Shaping an antibody against a CoA-binding protein

A glutamate sits on a short helix of our target, a CoA-binding protein from Actinomycetota, between a proline-bearing loop and a longer helix rich in charges. An antibody Fv is modelled across this surface. Structures and outcomes here are all computed, with each effect judged from a predicted interface rather than measured.

Target: MRTRPPIKELRRIYEESRTIAVVGASPDPNKRANVVPAYLKDQGYRIIPVNPNHDEVLGEMCYPSLLEVPDPVDVVDVFRPPIDCPDVARKAVGIGAKVLWLQLGILSDEAAHIAADGGLAFVEDHCIGQMHAMLGLGPGPVHDG

Starting design: VH: EVQLQESGPSLVKPSQTLSLTCSVTGDSITIGLWSWIRKFPGNKLEYMGYIDARGLTYYHPSLKSRISITRDTSKNQYYLQLNSVTTEDTATYYCARAPYTYWGQGTSVTVSS VL: DIVLTQSPATLSVTPGDSVSLSCRASQSVTSDLHWYQQKSHESPRLLIKYIKRRVSGIPSRFSGSGSGTDFTLSINSVETEDFGMYFCQQDKGSVFTFGGGTKLEIK

Modelled complex:
């Protein structure tokens, strides 16, 4: 049974994080994998897009894998199907990320276990941009698709 | 520039433990995945396992009962221990940061009585 | 674990020939498929990462293609320095694996 993380934990994540790697980021402005990280970038977070199919997303260099990211990452924000999430979780642990966040509609018990074993805070089935707005930290992403 | 260098014995007797050291310069072993890989005489490569940024390990299932990968972050070194070796463990052993371009030069280990 | 099957095991060619080396995965590795070259007495050298991304310094005669479970390394106009072993490798699964290798040798 899954529940939303406590408000205090969510607020801590937003306040302490600076760098967000976005796995499955898209250059297509009609997709949530573009709209949500664009919102976070506008809110002052550093966005590192990760997608093997693109060289650049949202004006940022796009890496083909988390393992290629050269800088420390606070949050790994995931726009990938549930079947891919355990691999992403292992790599997030491997690079020393602090939070693994699976976007709205994405759930993985295996990824949750990997994150727990690696000491990462874990969120699933929530939009990171909408939760930011829910806490009063910003206006929220404008996309409802 | 990241550099890796393997060190350890070139000859180990059957049933003993093979112990190797990988010394890393140019980057910290507390970031990324740090691997042991070996090449058998028939030119086959085996990914033995890795240690991650938090010190957690992942091993090839065929080796799980007798492999140990550990590290010393203060020395920026990580280690391979392979227990109960047989002649089938004769190989060139590499340390590498996966899946990047950085490999050690390799160390040849012969298991023989 | 994910098995990578390389074919052919040996490929005998004359310099100047163009060749294709095959790697098939037992289940999808998405884009997490990489190609290495290993010459005698040398460490492996990463040629291609993530199916088709040529590593800096690798000649343009090397290219990669494929998706999901079926992958190809192509060498256009083989040079004498290209002879040696070629391996595919995946890092999608919980256990990373190499293919059995293809030996590229002079005819």
């Amino acid at each position: 049974m899954r529940t939303r993380p406590p408000i205090k934990e969510l607020r801590r994540i937003y306040e302490e994080s600076r760098t967000i790697a976005v796995v499955g980021a898209s250059p297509d402005p009609n997709k949530r994998a573009n709209v949500v990280p664009a919102y976070l970038k506008d809110q002052g977070y550093r966005i590192i897009p990760v997608n093997p199919n693109h060289d650049e997303v949202l004006g940022e260099m796009c890496y083909p894998s988390l393992l290629e990211v050269p800088d420390p990452v606070d949050v790994v924000d995931v726009f990938r199907p549930p079947i891919d999430c355990p691999d992403v979780a292992r790599k997030a642990v491997g690079i020393g990320a602090k939070v693994l966040w699976l976007q709205l509609g994405i759930l993985s018990d295996e990824a949750a276990h990997i994150a727990a074993d690696g000491g990462l805070a874990f969120v699933e089935d929530h939009c990171i941009g909408q939760m930011h707005a829910m806490l009063g930290l910003g206006p929220g992403p404008v996309h409802d698709g | 520039e990241v550099q890796l260098q393997e060190s350890g014995p070139s000859l180990v007797k059957p049933s003993q433990t093979l112990s190797l050291t990988c010394s890393v310069t140019g980057d910290s072993i507390t970031i990324g995945l740090w691997s042991w890989i070996r090449k058998f005489p028939g030119n086959k490569l085996e990914y033995m396992g890795y240690i991650d940024a938090r010190g957690l390990t992942y091993y090839h299932p065929s080796l799980k009962s007798r492999i140990s990968i550990t590290r010393d972050t203060s020395k920026n070194q990580y280690y391979l221990q392979l227990n109960s070796v047989t002649t089938e463990d004769t190989a060139t052993y590499y340390c590498a940061r996966a899946p990047y371009t950085y490999w050690g030069q390799g160390t040849s280990v012969t298991v023989s009585s | 674990d994910i098995v990578l099957t390389q074919s052919p095991a040996t490929l005998s060619v004359t310099p100047g020939d163009s060749v294709s080396l095959s790697c098939r995965a037992s289940q999808s590795v998405t884009s997490d498929l990489h190609w290495y070259q290993q010459k005698s007495h040398e460490s492996p050298r990463l040629l291609i990462k993530y199916i088709k991304r040529r590593v800096s310094g690798i000649p343009s005669r090397f290219s990669g293609s494929g998706s999901g479970t079926d992958f190809t390394l192509s060498i256009n106009s083989v040079e004498t320095e290209d002879f040696g072993m070629y391996f595919c490798q995946q890092d999608k699964g919980s256990v990373f694996t190499f293919g059995g290798g293809t030996k590229l040798e002079i005819k």

That glutamate is E68. Antibody residues carry VH or VL and are numbered sequentially along each chain; all others are the target's. Each step starts from the best design so far and is compared with it.

Problem: VH L56, in CDR-H2, grazes V93, D117 and G118. VL Y50, in CDR-L2, rests against P64 and S65 and hydrogen-bonds to E68. Is predicted binding up, down or flat after VH L56->M/VL Y50->P?

Solution: Down. The methionine finds no lasting partner, and the proline touches P52 and P64 but leaves S65 and E68. Losing tyrosine's reach and hydroxyl is a plausible cost.

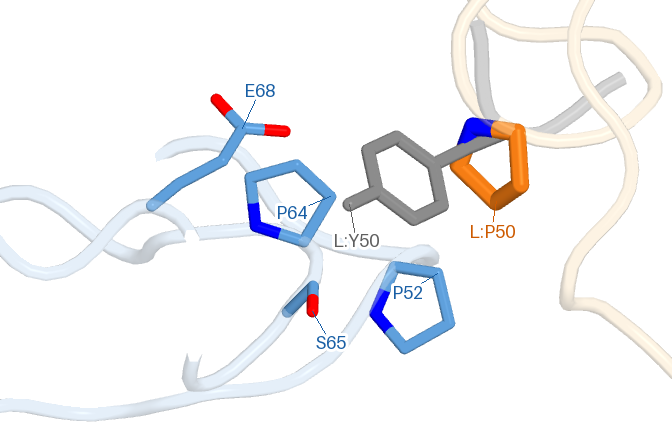
VL Y50->P beside P52, P64, S65 and E68, with the old side chain gray, the new one orange and target residues blue. Dashes in these pictures mark polar contacts in a single prediction; some don't hold up in repeat predictions, and the text doesn't count them.

Problem: VH T101, in CDR-H3, has no stable contact. VL K92, in CDR-L3, pairs with D84 and touches D87. Does VH T101->Y/VL K92->R help or hurt predicted binding?

Solution: It helps, and we keep both. The tyrosine hydrogen-bonds to E68. The arginine retains the D84 salt bridge and also bonds to the I83 backbone, as its broad, donor-rich tip allows. Either mutation could be responsible.

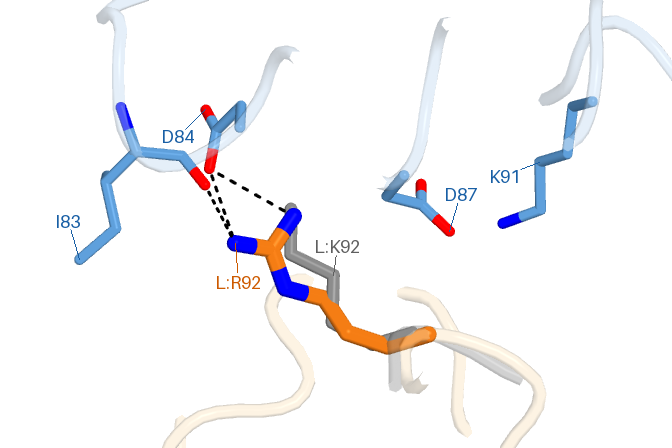
VL K92->R with I83, D84, D87 and K91.

Problem: VH Y58 leans on R90, while VL R92 holds I83 and D84. Tell me if VH Y58->T/VL R92->Q compromises modelled binding.

Solution: Yes, it does. The threonine falls short of R90. The glutamine contacts D87 and R90, but a neutral amide cannot replace the salt bridge. Both losses may count.

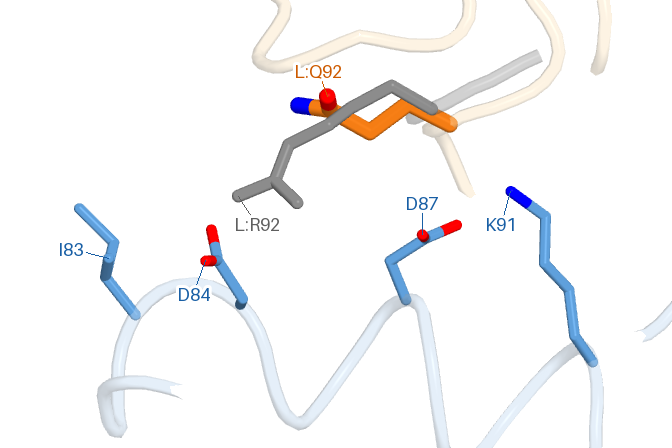
VL R92->Q with I83, D84, D87 and K91.

Problem: VH G32, in CDR-H1, bonds backbone to backbone with G94. VL Y50 covers P64, S65 and E68, and VL S94 touches R90. Estimate whether VH G32->S/VL Y50->H/VL S94->D improves, impairs or maintains binding.

Solution: It likely impairs it severely. The model cannot place the antibody reliably, leaving no contacts to explain why.

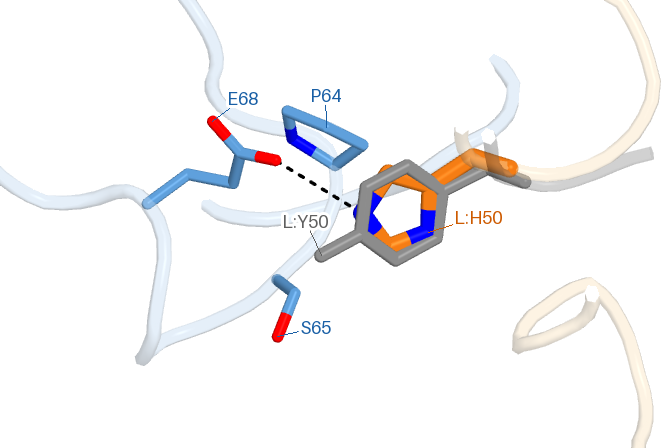
VL Y50->H with P64, S65 and E68.

Problem: VH L33 touches L67, and VH R54 bonds to the backbones of A97 and G118. VL R53 pairs with D55, bonds to the P52 backbone and touches P64. Is VH L33->I/VH R54->M/VL R53->E predicted to bind more strongly?

Solution: No, far more weakly. The antibody shifts to another surface, around V36, Y39 and Q130. Removing both arginines' hydrogen bonds and introducing an acid opposite D55 probably undermines the original placement.

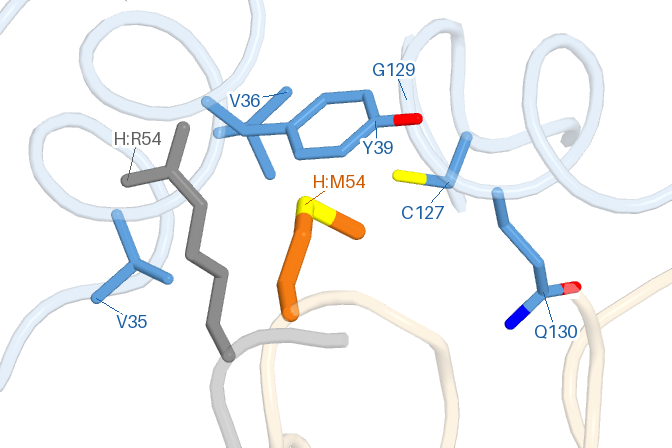
VH R54->M near V36, Y39, G129 and Q130, with the old binder laid onto the new pose.

Problem: VH D52, in CDR-H2, skims V93 and G94, and VH Y101 hydrogen-bonds to E68. Does predicted binding go up, down or stay flat after VH D52->E/VH Y101->F?

Solution: Down, a long way. The phenylalanine touches E68 without the bond, the glutamate presses on G94, and VH R54 loses its bond to A97. A longer acid may fit poorly here, though the mutations are not separated.

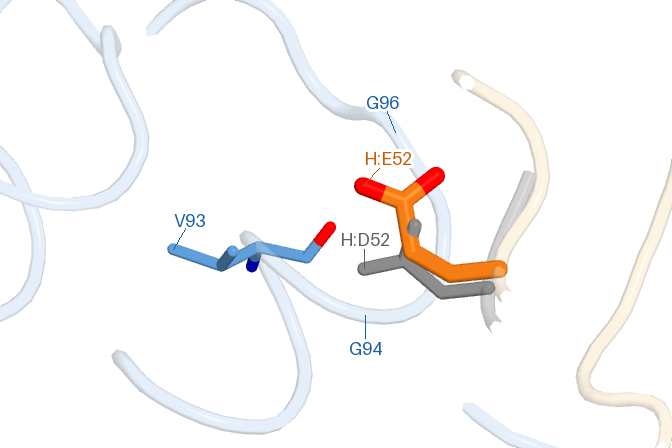
VH D52->E near V93, G94 and G96, with the old binder laid onto the new pose.

Problem: In CDR-H2, VH A53 lies against G94 and VH L56 against D117. Should we expect VH A53->V/VH L56->N to help or hurt?

Solution: It is predicted to help, and both carry forward. The valine contacts G94 and I95, with a backbone hydrogen bond to G94, while the asparagine just brushes V93. A snugger nonpolar fit at the helix end may contribute.

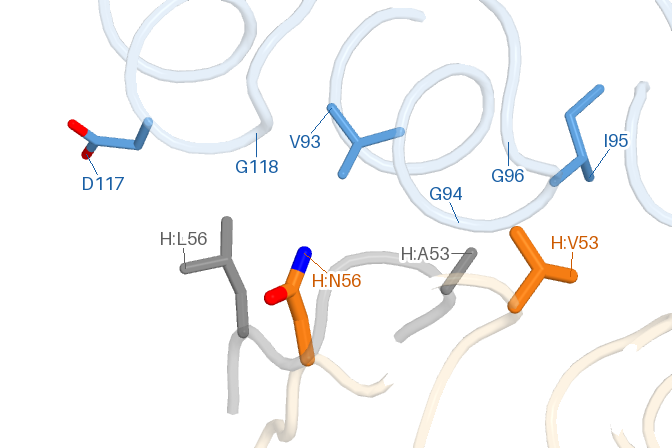
VH A53->V/VH L56->N with V93, G94, I95 and D117.

Problem: VH D52 touches G94, VL S94 touches R90, and VL F96, in CDR-L3, has no regular partner. Tell me whether VH D52->G/VL S94->A/VL F96->W compromises predicted binding.

Solution: It doesn't; it strengthens it, so we keep all three. The tryptophan reaches L67, while the glycine and alanine make only faint contact. Covering the leucine and making room beside G94 are both plausible gains.

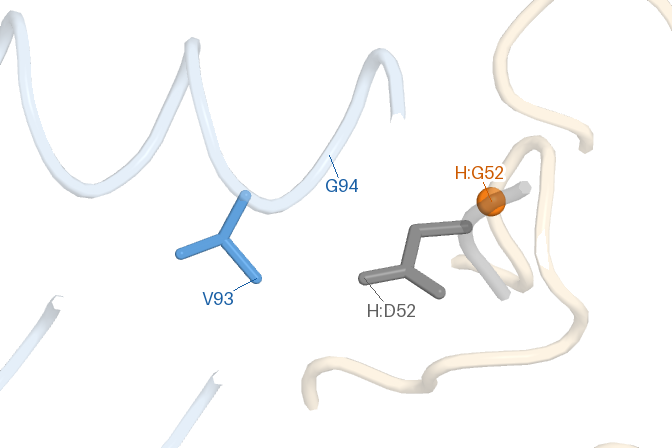
VH D52->G with V93 and G94.

Problem: VH L33 nestles among L67, G94 and I95. VL D32, in CDR-L1, pairs with K91 near D87, and VL A94 grazes R90. Does VH L33->K/VL D32->I/VL A94->V likely improve, impair or maintain binding?

Solution: It likely impairs it greatly, and no dependable complex emerges. A charge in the nonpolar patch and a lost salt bridge are reasonable suspects.

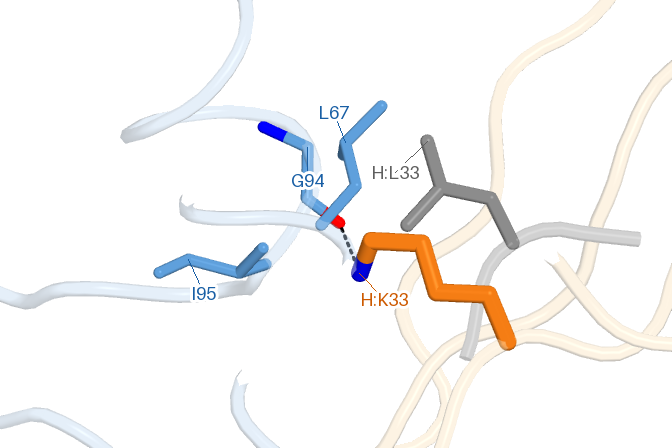
VH L33->K with L67, G94 and I95.

Problem: VH N56 now bonds to the V93 backbone. VL Y50 bonds to E68, and VL R53 to P52 and D55. Is VH N56->G/VL Y50->L/VL R53->F predicted to bind more strongly?

Solution: No, much more weakly. The glycine loses contact, the leucine touches P64 and E68, and the phenylalanine scarcely reaches P64. None of these side chains can hydrogen-bond, which probably explains the drop.

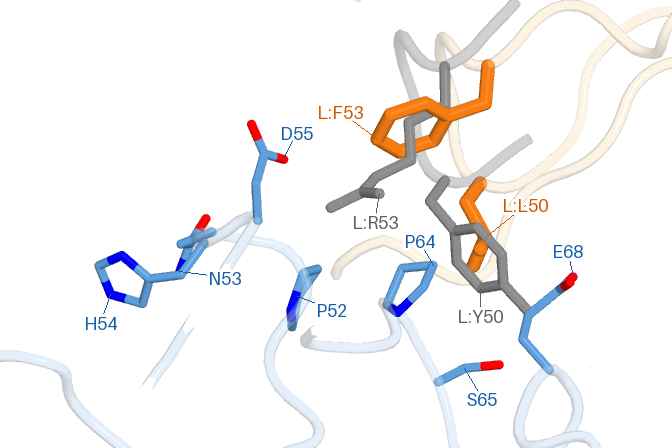
VL Y50->L/VL R53->F with P52, D55, P64 and E68.

Problem: VL R53 engages P52, D55 and P64, while VL G93, in CDR-L3, brushes R90. Up, down or flat for predicted binding after VL R53->W/VL G93->A?

Solution: Sharply down. The tryptophan keeps a bond to the P52 backbone but gives up D55 and P64. The alanine's contact is unchanged, so the missing positive charge is the likelier cause.

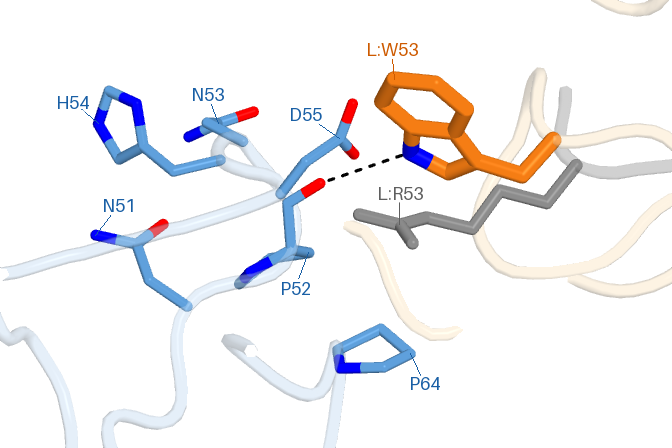
VL R53->W with P52, D55 and P64.

Problem: VH Y101 bonds to E68, and VL A94 lightly touches R90. Does VH Y101->V/VL A94->S help or hurt in the model?

Solution: Neither, so the best design so far stands. The valine leaves E68, and the serine settles against R90. The tyrosine's bond seems dispensable, perhaps because VL K49 and VL Y50 already serve E68.

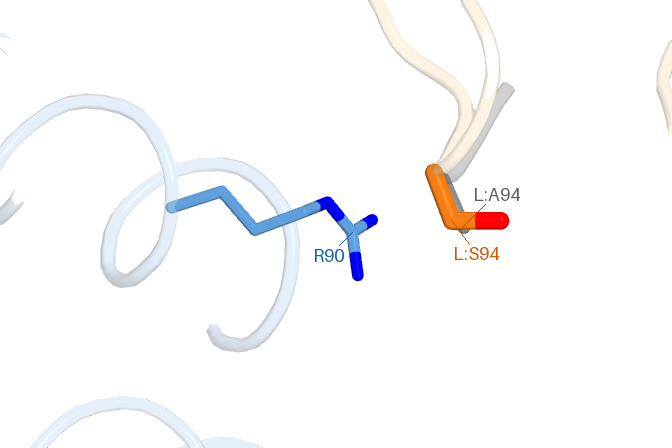
VL A94->S with R90.

Problem: VH N56 bonds to the V93 backbone, and VH Y101 to E68. Tell me if VH N56->R/VH Y101->K compromises expected binding.

Solution: No, predicted binding is intact, but with no clear gain we keep neither. The arginine bonds to the G118 backbone instead, and the lysine finds no steady partner. This again suggests that VH position 101 is forgiving, and shifts suspicion for the earlier drop toward VH D52->E.

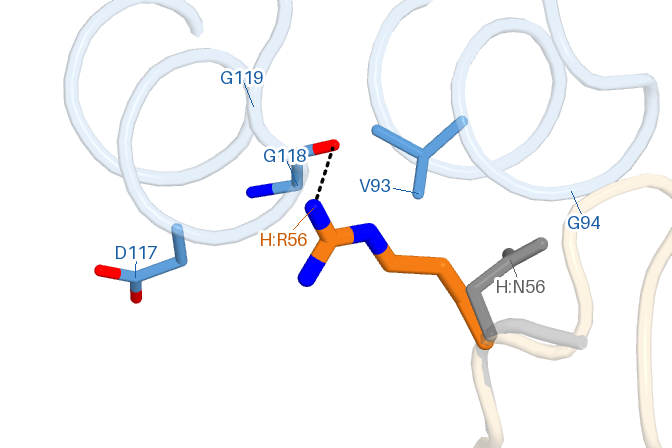
VH N56->R with V93, D117 and G118.

Problem: VH G52 just meets G94, and VL G93 just meets R90. Estimate whether VH G52->R/VL G93->D improves, impairs or maintains binding.

Solution: It likely impairs it badly, with no trustworthy placement to inspect. Either glycine may occupy a spot too tight for a large or charged replacement.

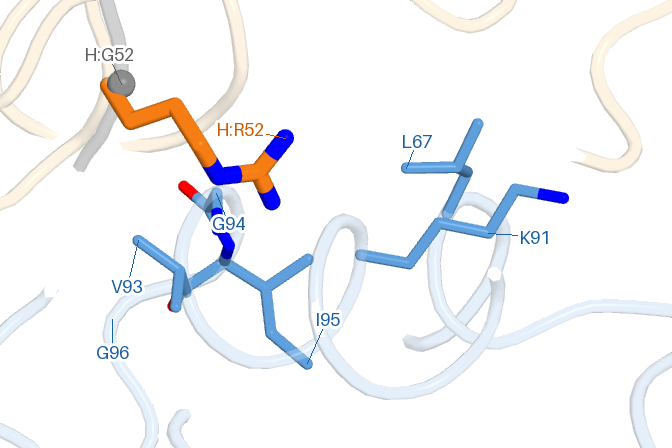
VH G52->R near L67, V93, G94 and I95, with the variant laid onto the earlier design's pose.

Problem: VH L33 contacts L67, G94 and I95, and VL Y50 spans P64, S65 and E68. Is VH L33->I/VL Y50->K predicted to bind more strongly?

Solution: No, considerably more weakly. The isoleucine retains only G94. The lysine lies along P64 and S65 and bonds to the P64 backbone, missing E68 despite its charge. Shape seems to matter at both positions.

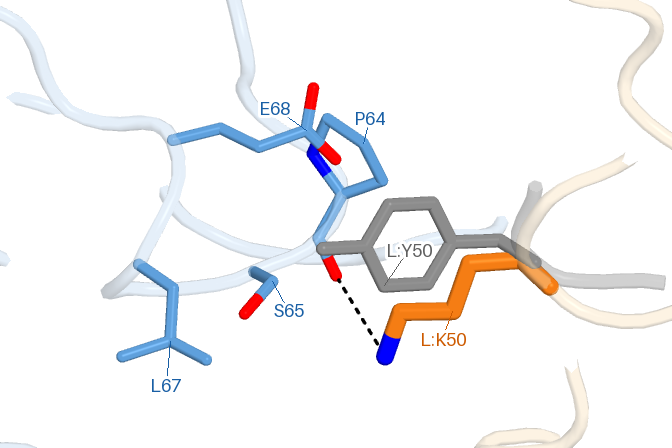
VL Y50->K with P64, S65, L67 and E68.

Problem: VH G52 sits lightly against G94, and VL R53 holds P52, D55 and P64. Is modelled binding up, down or flat after VH G52->Y/VL R53->N?

Solution: Far down. The tyrosine meets V93 and G94, but VH V53 loses its backbone bond to G94, suggesting crowding. The shorter, neutral asparagine holds none of the arginine's partners.

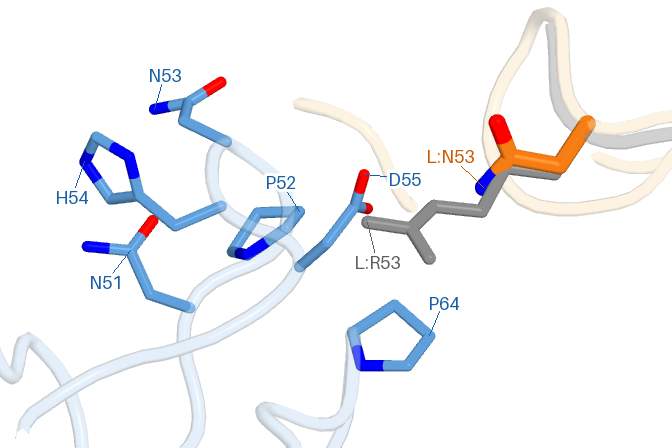
VL R53->N with P52, D55 and P64.

The best design overall combines VH D52->G/A53->V/L56->N/T101->Y with VL K92->R/S94->A/F96->W. Its predicted binding is far better than the start's, and its modelled interface is confident.

Final design: VH: EVQLQESGPSLVKPSQTLSLTCSVTGDSITIGLWSWIRKFPGNKLEYMGYIGVRGNTYYHPSLKSRISITRDTSKNQYYLQLNSVTTEDTATYYCARAPYYYWGQGTSVTVSS VL: DIVLTQSPATLSVTPGDSVSLSCRASQSVTSDLHWYQQKSHESPRLLIKYIKRRVSGIPSRFSGSGSGTDFTLSINSVETEDFGMYFCQQDRGAVWTFGGGTKLEIK

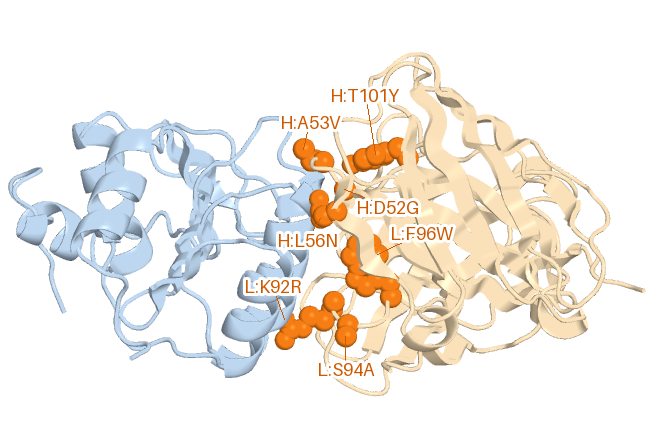
The final complex, with the target pale blue, the binder pale orange and side chains that differ from the start as orange spheres.

What does this target want? Because mutations came in groups, individual preferences remain inferences. The predictions favor nonpolar cover for L67 and I95, supplied by VH L33, VH V53, VH P99 and VL W96. They favor a small residue at VH 52, with backbone hydrogen bonds to V93, G94 and G96 from VH N56, V53 and R54.

Around that patch, they favor matched charges: VL R53 for D55, VL R92 for D84, framework VL K49 for E68, and VL D32 for K91. VL Y50 offers both a ring for P64 and a hydroxyl for E68.

VH 56, VH 101 and VL 94 appear to allow some variety. The predictions argue against bulk at VH 52, replacing VH L33 or VL G93, giving up VL Y50, and removing the positive charge at VL 53 or 92.